Client: The target is Protein yippee-like, and its site mixes methionines and aromatic rings with charged side chains and exposed backbone. How can a minibinder cover the greasy parts while satisfying the polar ones?

Target: MGMKHKVYMDPKAVYSCSHCETHFTVQSELVSKNFTGRHGAAYLFHTVANVYDGKPCERTMLTGDHIVCDLYCMGCMHIVGWKYIKAFTKTEKYKENKSILEISILNRPRK

Starting binder: MSELIKELKELKKEFKDEDPYVAPMLQYLINKAKKVIRESKSEEEMEKGLEKVAKMKIRLLPAVEESKKRKKYYYN

Computed backbone of the complex, before any changes:
């Protein structure tokens, strides 16, 4: 676990925190829009920056058991999504080391 | 001085170097508060900056409490 660095990203392609505008990721990192989070639609990304990982915790999902950690925005400490650490079902392993951001807390890139 | 920094340091002491999840977040808030004090150009700017860090601390408190309980209550 080490210290996380703030990363600058191109504003035209960026997904950022709706509370404090911290930049999390870019359009080219988007893997899928076909997810649902706690508060509505969620997107899966290859990588997300400018967050702290919470404690890993086992969760039972419709698609099987996973180990995930919550993601905390470095700018405001709101929980903004989660990261898949482990998927126990073979068909779900593509999620490992990828991160979900909940759309309700994002400023999405324009257009 | 800042009472906020004292509070954050006291919370962090409960974890020492054995908590890789909450303690680093508390250290990050300590560092942010120190930067606000060092770099603010007025008392008003400093107070606003410290208020933001205090709000972040409040949002982290549930994770702090959860981490304490798990260390104590899950042995059989």

Consultant: Each candidate edits the reference, the best binder so far, and is compared with it. All structures and binding outcomes here are computed, not measured.

Client: Take M25N, Y28W and M56P. All three original residues touch target Met77; binder Met25 and Tyr28 also touch target Tyr52.

Consultant: Predicted affinity is lower, and no reliable pose emerges. Lost hydrophobic contact or a proline-strained helix could be responsible.

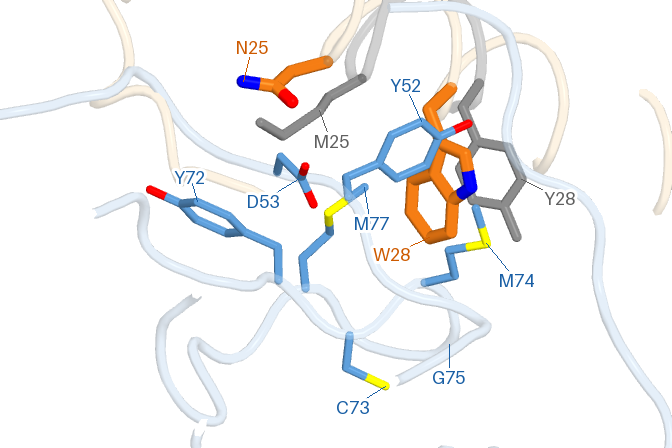
Y28W and M25N appear near target Tyr52 and Met77, with old side chains gray, new ones orange and target residues blue. In every panel, a dashed line is a polar contact in that particular model; the text follows the consensus of the predictions, so the two can differ.

Client: What about K12M, Y21F and M56L? Binder Lys12 has no steady partner, Tyr21 lies against target Gly54 through Pro56, and Met56 against target Gly75 through Met77.

Consultant: The calculation disfavors them. The binder's placement is uncertain, leaving the cause open.

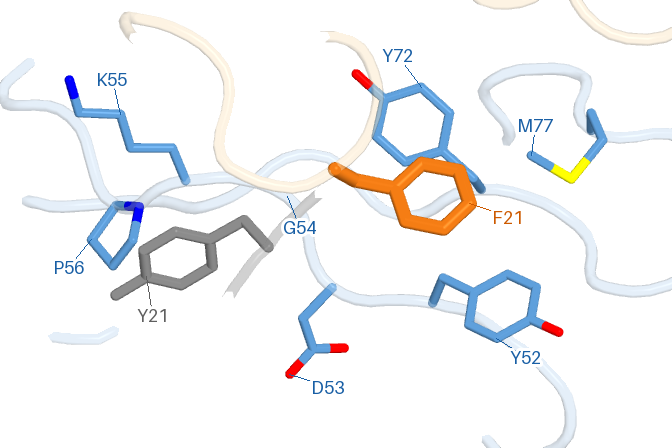
Y21F appears beside target Gly54, Lys55 and Pro56.

Client: And Y21M, A63M and R70W? Besides that tyrosine, these replace an alanine grazing target Tyr72 and an arginine near target Lys55.

Consultant: They are predicted to be deleterious, with no dependable pose. Any relief of charge repulsion apparently fails to compensate.

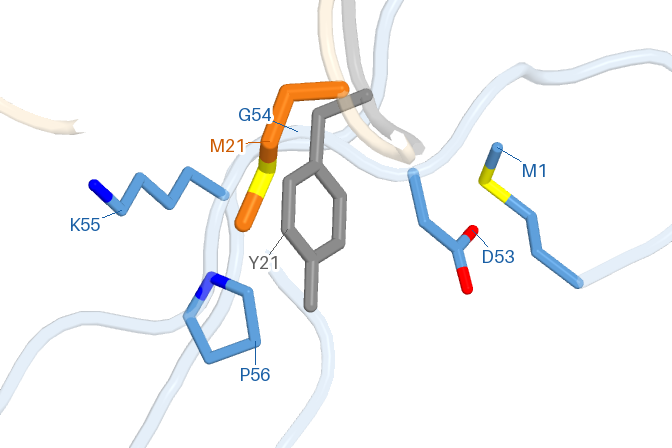
Y21M appears beside target Lys55 and Pro56.

Client: M25I alone? This helix 2 methionine touches target Tyr52, Tyr72 and Met77.

Consultant: Predicted affinity falls. The docking is unresolved, but a flexible, unbranched chain may fit better here.

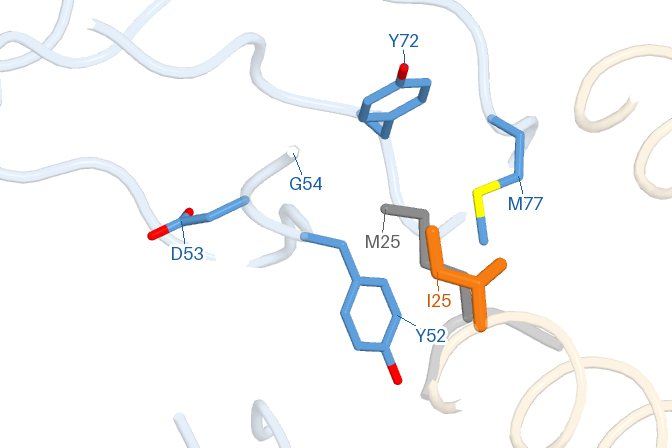
M25I is shown with target Tyr52 and Tyr72.

Client: K32Q, M56I and R70E? Binder Lys32 lacks steady contacts, Met56 meets the target's Cys76 loop, and Arg70 neighbors target Lys55.

Consultant: The candidate is disfavored despite the charge reversal, and no trustworthy pose explains why.

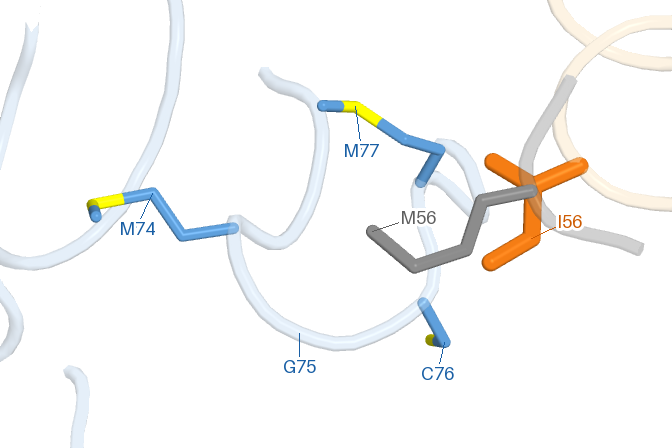
M56I appears near target Cys76 and Met77.

Client: What of K71S, at a loop lysine with no lasting target contact?

Consultant: Predicted affinity is much higher, making this the reference. Binder Ser71 hydrogen-bonds to target Arg59 through both backbone and side chain. Binder Leu60 and Ala63 now rest on target Tyr72, and Leu60 replaces Met25 against target Met77. Exchanging a positive charge for a small hydroxyl plausibly lets the loop approach the arginine.

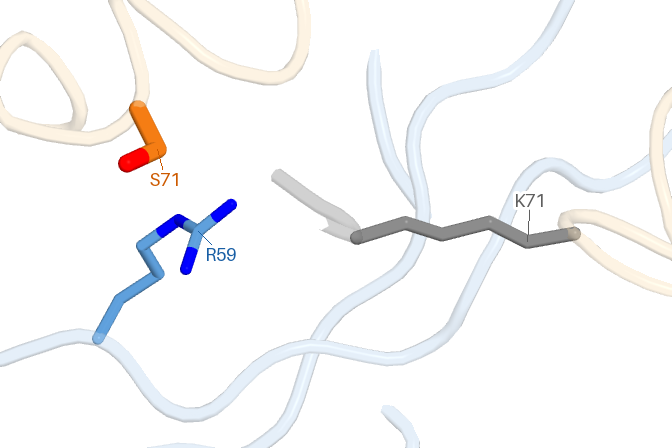
K71S is shown with target Arg59.

Client: And R59P? The binder's own Arg59, in helix 3, leans on target Met77 and His78.

Consultant: It is predicted to destabilize the complex greatly. No clear pose remains, probably because proline disrupts the helix.

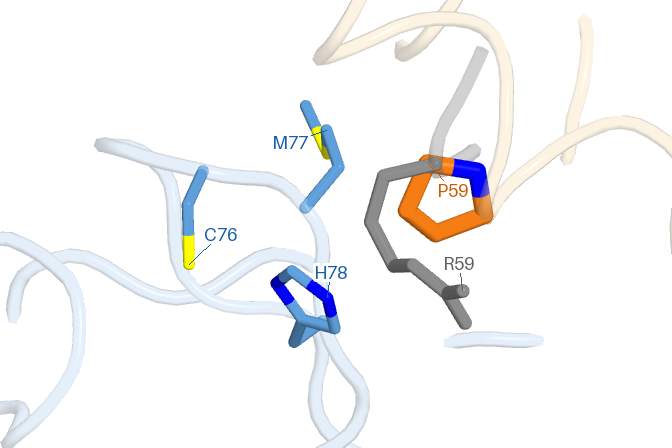
R59P appears near target Met77 and His78.

Client: Y21F, Y73R and Y75N? These loop tyrosines respectively cover target Gly54 through Pro56, graze target Arg38, and touch target Thr36 and Gly37 while bonding backbone to backbone with target Leu62.

Consultant: They are strongly disfavored. Binder Phe21 keeps its contacts, but Arg73 and Asn75 disengage, the pose shifts, and Leu60 loses its packing. Position 75 may need a hydrophobic side chain, though nothing isolates that.

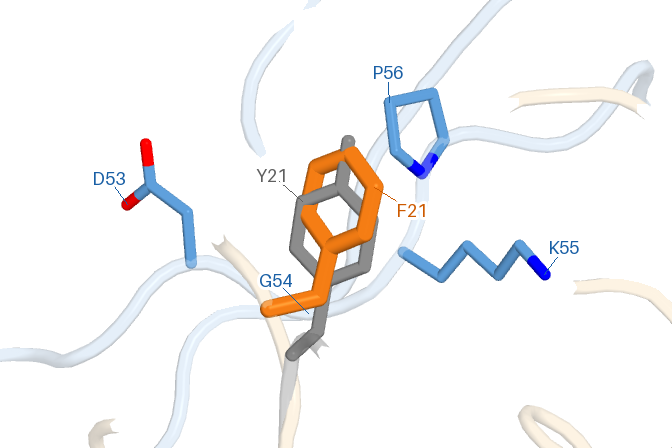
Y21F is shown with target Gly54 through Pro56.

Client: P24M, Y28W and L29Q, in helix 2? The proline grazes target Tyr52, the tyrosine touches target Tyr52, Met74 and Met77, and the leucine meets Met77 too.

Consultant: Predicted affinity drops sharply, without a credible pose. Crowding or lost hydrophobic contact might contribute.

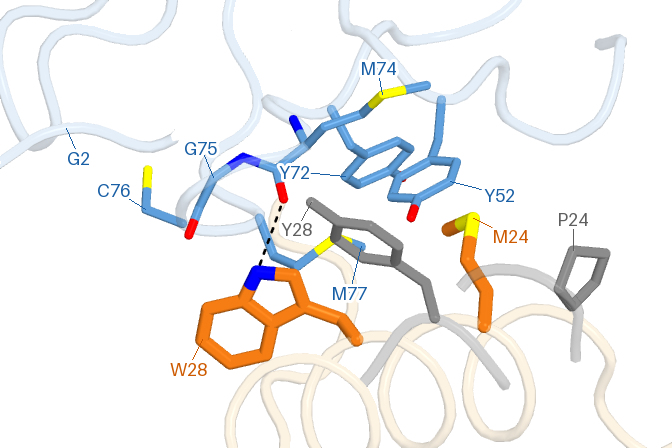
Y28W and P24M appear near target Tyr52 and Met74.

Client: Y21A, S71G and Y75F? The originals contact the target around Lys55, Arg59 and Thr36, respectively.

Consultant: The set is predicted to be strongly deleterious. Binder Phe75 preserves its contacts, but Ala21 reaches only target Gly54, and Gly71 loses the hydrogen bonds to target Arg59. Those losses probably matter.

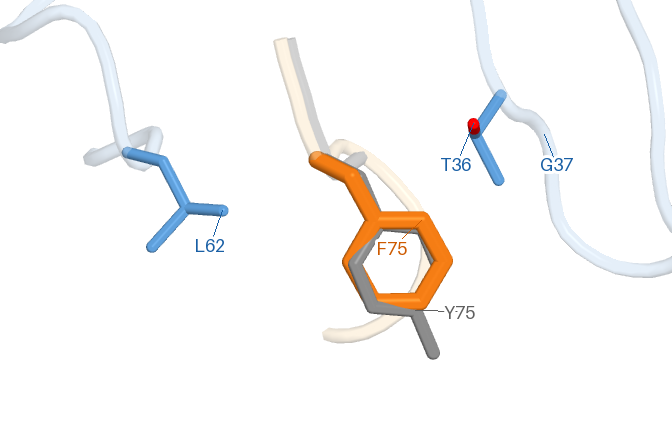
Y75F appears beside target Thr36, Gly37 and Leu62.

Client: R59N, A63S and Y75V? The arginine touches target Met77 and His78, the alanine target Tyr72 and Ile79, and the tyrosine target Thr36, Gly37 and Leu62.

Consultant: They are predicted to be beneficial, and all enter the reference. Binder Asn59 hydrogen-bonds to target His78 and the Cys76 backbone, and Ser63 to the target's Met77 backbone. Binder Val75 nestles against target Thr36 and Leu62, keeping its backbone bond. Short polar groups seem to suit that exposed backbone, but the credit cannot be divided.

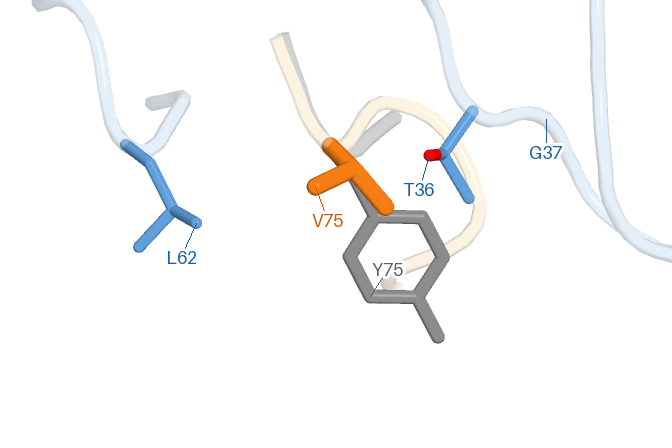
Y75V is shown with target Thr36 and Leu62.

Client: M25Q, where the methionine now touches target Tyr52 and Tyr72?

Consultant: Predicted affinity is lower. The glutamine touches target Tyr52 and Met77 but loses Tyr72, suggesting that the aromatic pair prefers methionine to an amide.

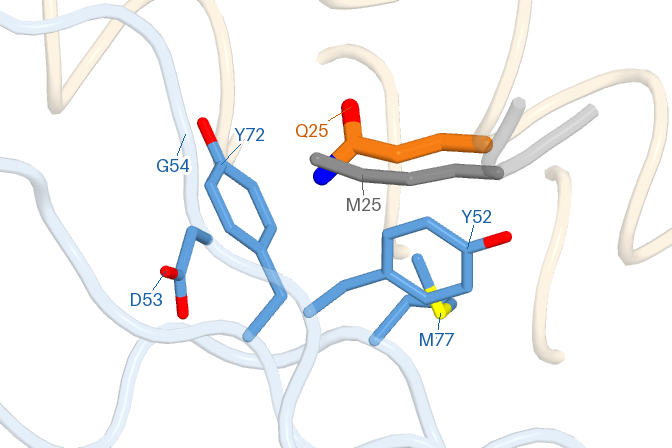
M25Q appears near target Tyr52, Tyr72 and Met77.

Client: I5V, E10K and V64A? Only the valine, in helix 3, has a steady partner, target Tyr72.

Consultant: They are predicted to destabilize the complex. Binder Ala64 loses that contact, and neighboring Ser63 loses its packing and hydrogen bond. Alanine may be too small, although the helix 1 edits could contribute.

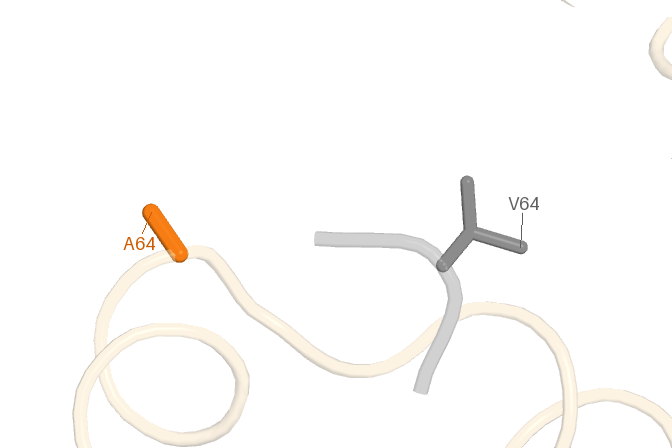
V64A is shown with no target residue close enough to draw.

Client: L29F, K69Y and Y73Q? The leucine grazes target Met77, the lysine grazes target Arg59, and the tyrosine rests on target Arg38 and Trp82.

Consultant: The calculation strongly disfavors them. Binder Phe29 presses on target Met77 while Tyr28 loses it, Tyr69 finds no partner, and Gln73 keeps only target Arg38. The bulkier phenylalanine may disturb nearby packing.

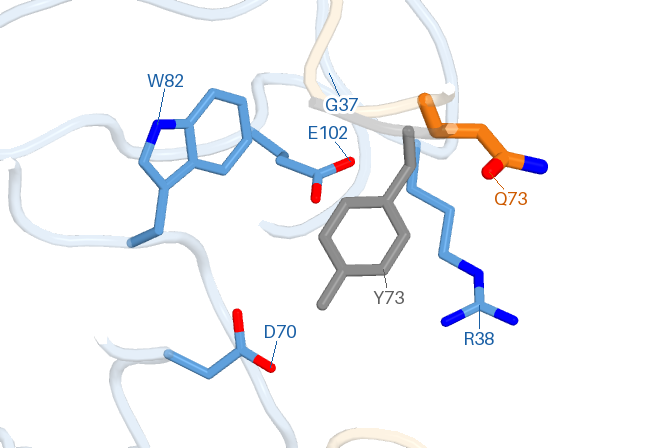
Y73Q appears near target Arg38 and Trp82.

Client: V64L, at the valine touching target Tyr72?

Consultant: It is predicted to be neutral, so the reference stands. Leucine keeps the contact, apparently gaining nothing from its size.

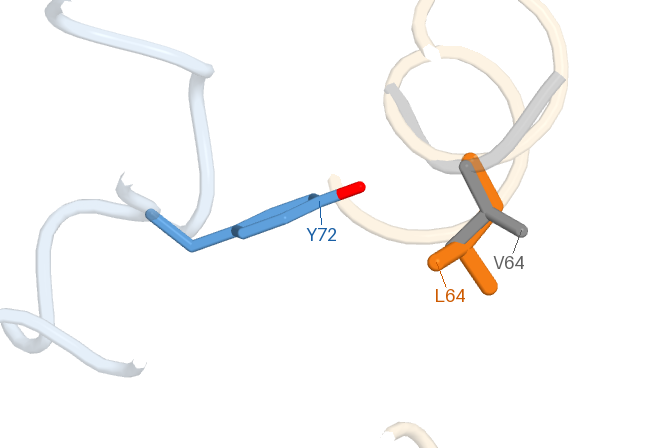
V64L is shown with target Tyr72.

Client: K32L, K35M and Y73N? Neither lysine steadily engages the target, while the tyrosine touches target Arg38 and Trp82.

Consultant: Predicted affinity is about unchanged, and the reference stays. Binder Leu32 and Met35 remain unengaged, and Asn73 only brushes target Gly37 and Arg38. The ring therefore seems dispensable.

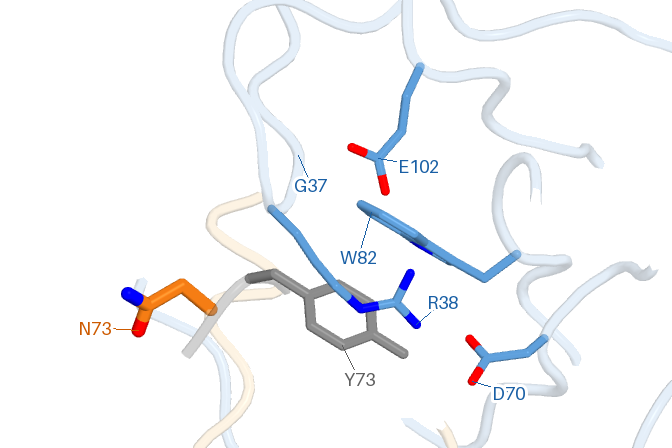
Y73N appears near target Gly37, Arg38 and Trp82.

Client: Y28H, N31D and V75I? The tyrosine touches target Tyr52, Met74 and Met77, the asparagine has no steady partner, and the valine meets target Thr36 and Leu62.

Consultant: They are predicted to stabilize the complex and are kept. Binder His28 hydrogen-bonds to target Tyr52 and the Met74 backbone, Ile75 retains valine's contacts, and Asp31 stays free. The new bonds may help, though no edit is isolated, and binder Ser63 loses its bond to target Met77.

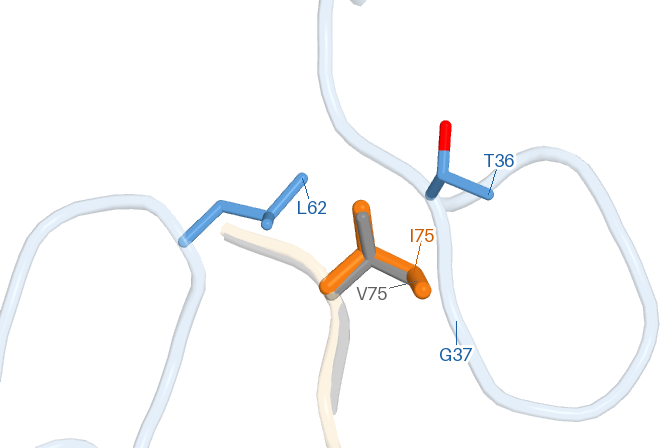
V75I appears beside target Thr36 and Leu62.

Client: Which design is best overall?

Consultant: This one, carrying Y28H, N31D, R59N, A63S, K71S and Y75I, with predicted affinity far above the start and a confidently modelled interface: MSELIKELKELKKEFKDEDPYVAPMLQHLIDKAKKVIRESKSEEEMEKGLEKVAKMKINLLPSVEESKKRSKYYIN

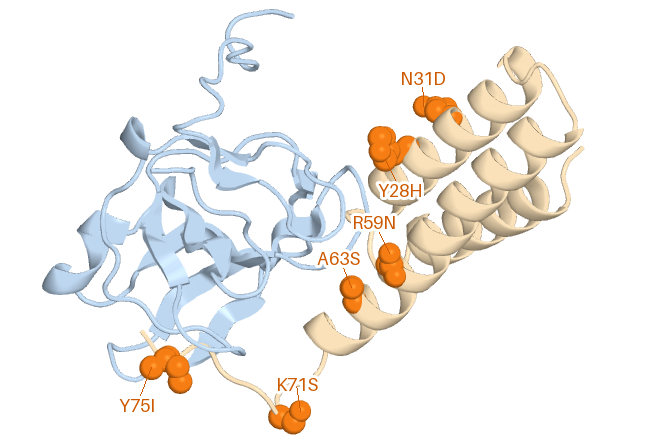
The final complex shows the target in pale blue, the binder in pale orange and the changed side chains as orange spheres.

Client: So what does this target want?

Consultant: The predictions favor a hydrophobic center, with binder Met25, Leu29, Met56, Leu60 and Val64 covering target Tyr52, Tyr72 and Met77. Position 25 does best with methionine, while 64 accepts valine or leucine. Around them, compact polar residues are favored at binder positions 28, 59 and 63, with Tyr21 lying along target Gly54 through Pro56.

Toward the binder's tail, serine replacing lysine at 71 is the clearest single gain. Position 75 appears to suit valine or isoleucine, its backbone paired with target Leu62. The model also has binder Glu66 forming a salt bridge with target Arg38, binder Ser67 and Tyr74 bonding to target Asp70, and binder Asn76 anchoring the end through hydrogen bonds, though no edit tests these.

The predictions disfavor proline in helix 3 and amides or isoleucine at 25. Less certainly, since those edits come in groups, they also argue against cutting binder positions 21, 64 or 71 down to alanine or glycine.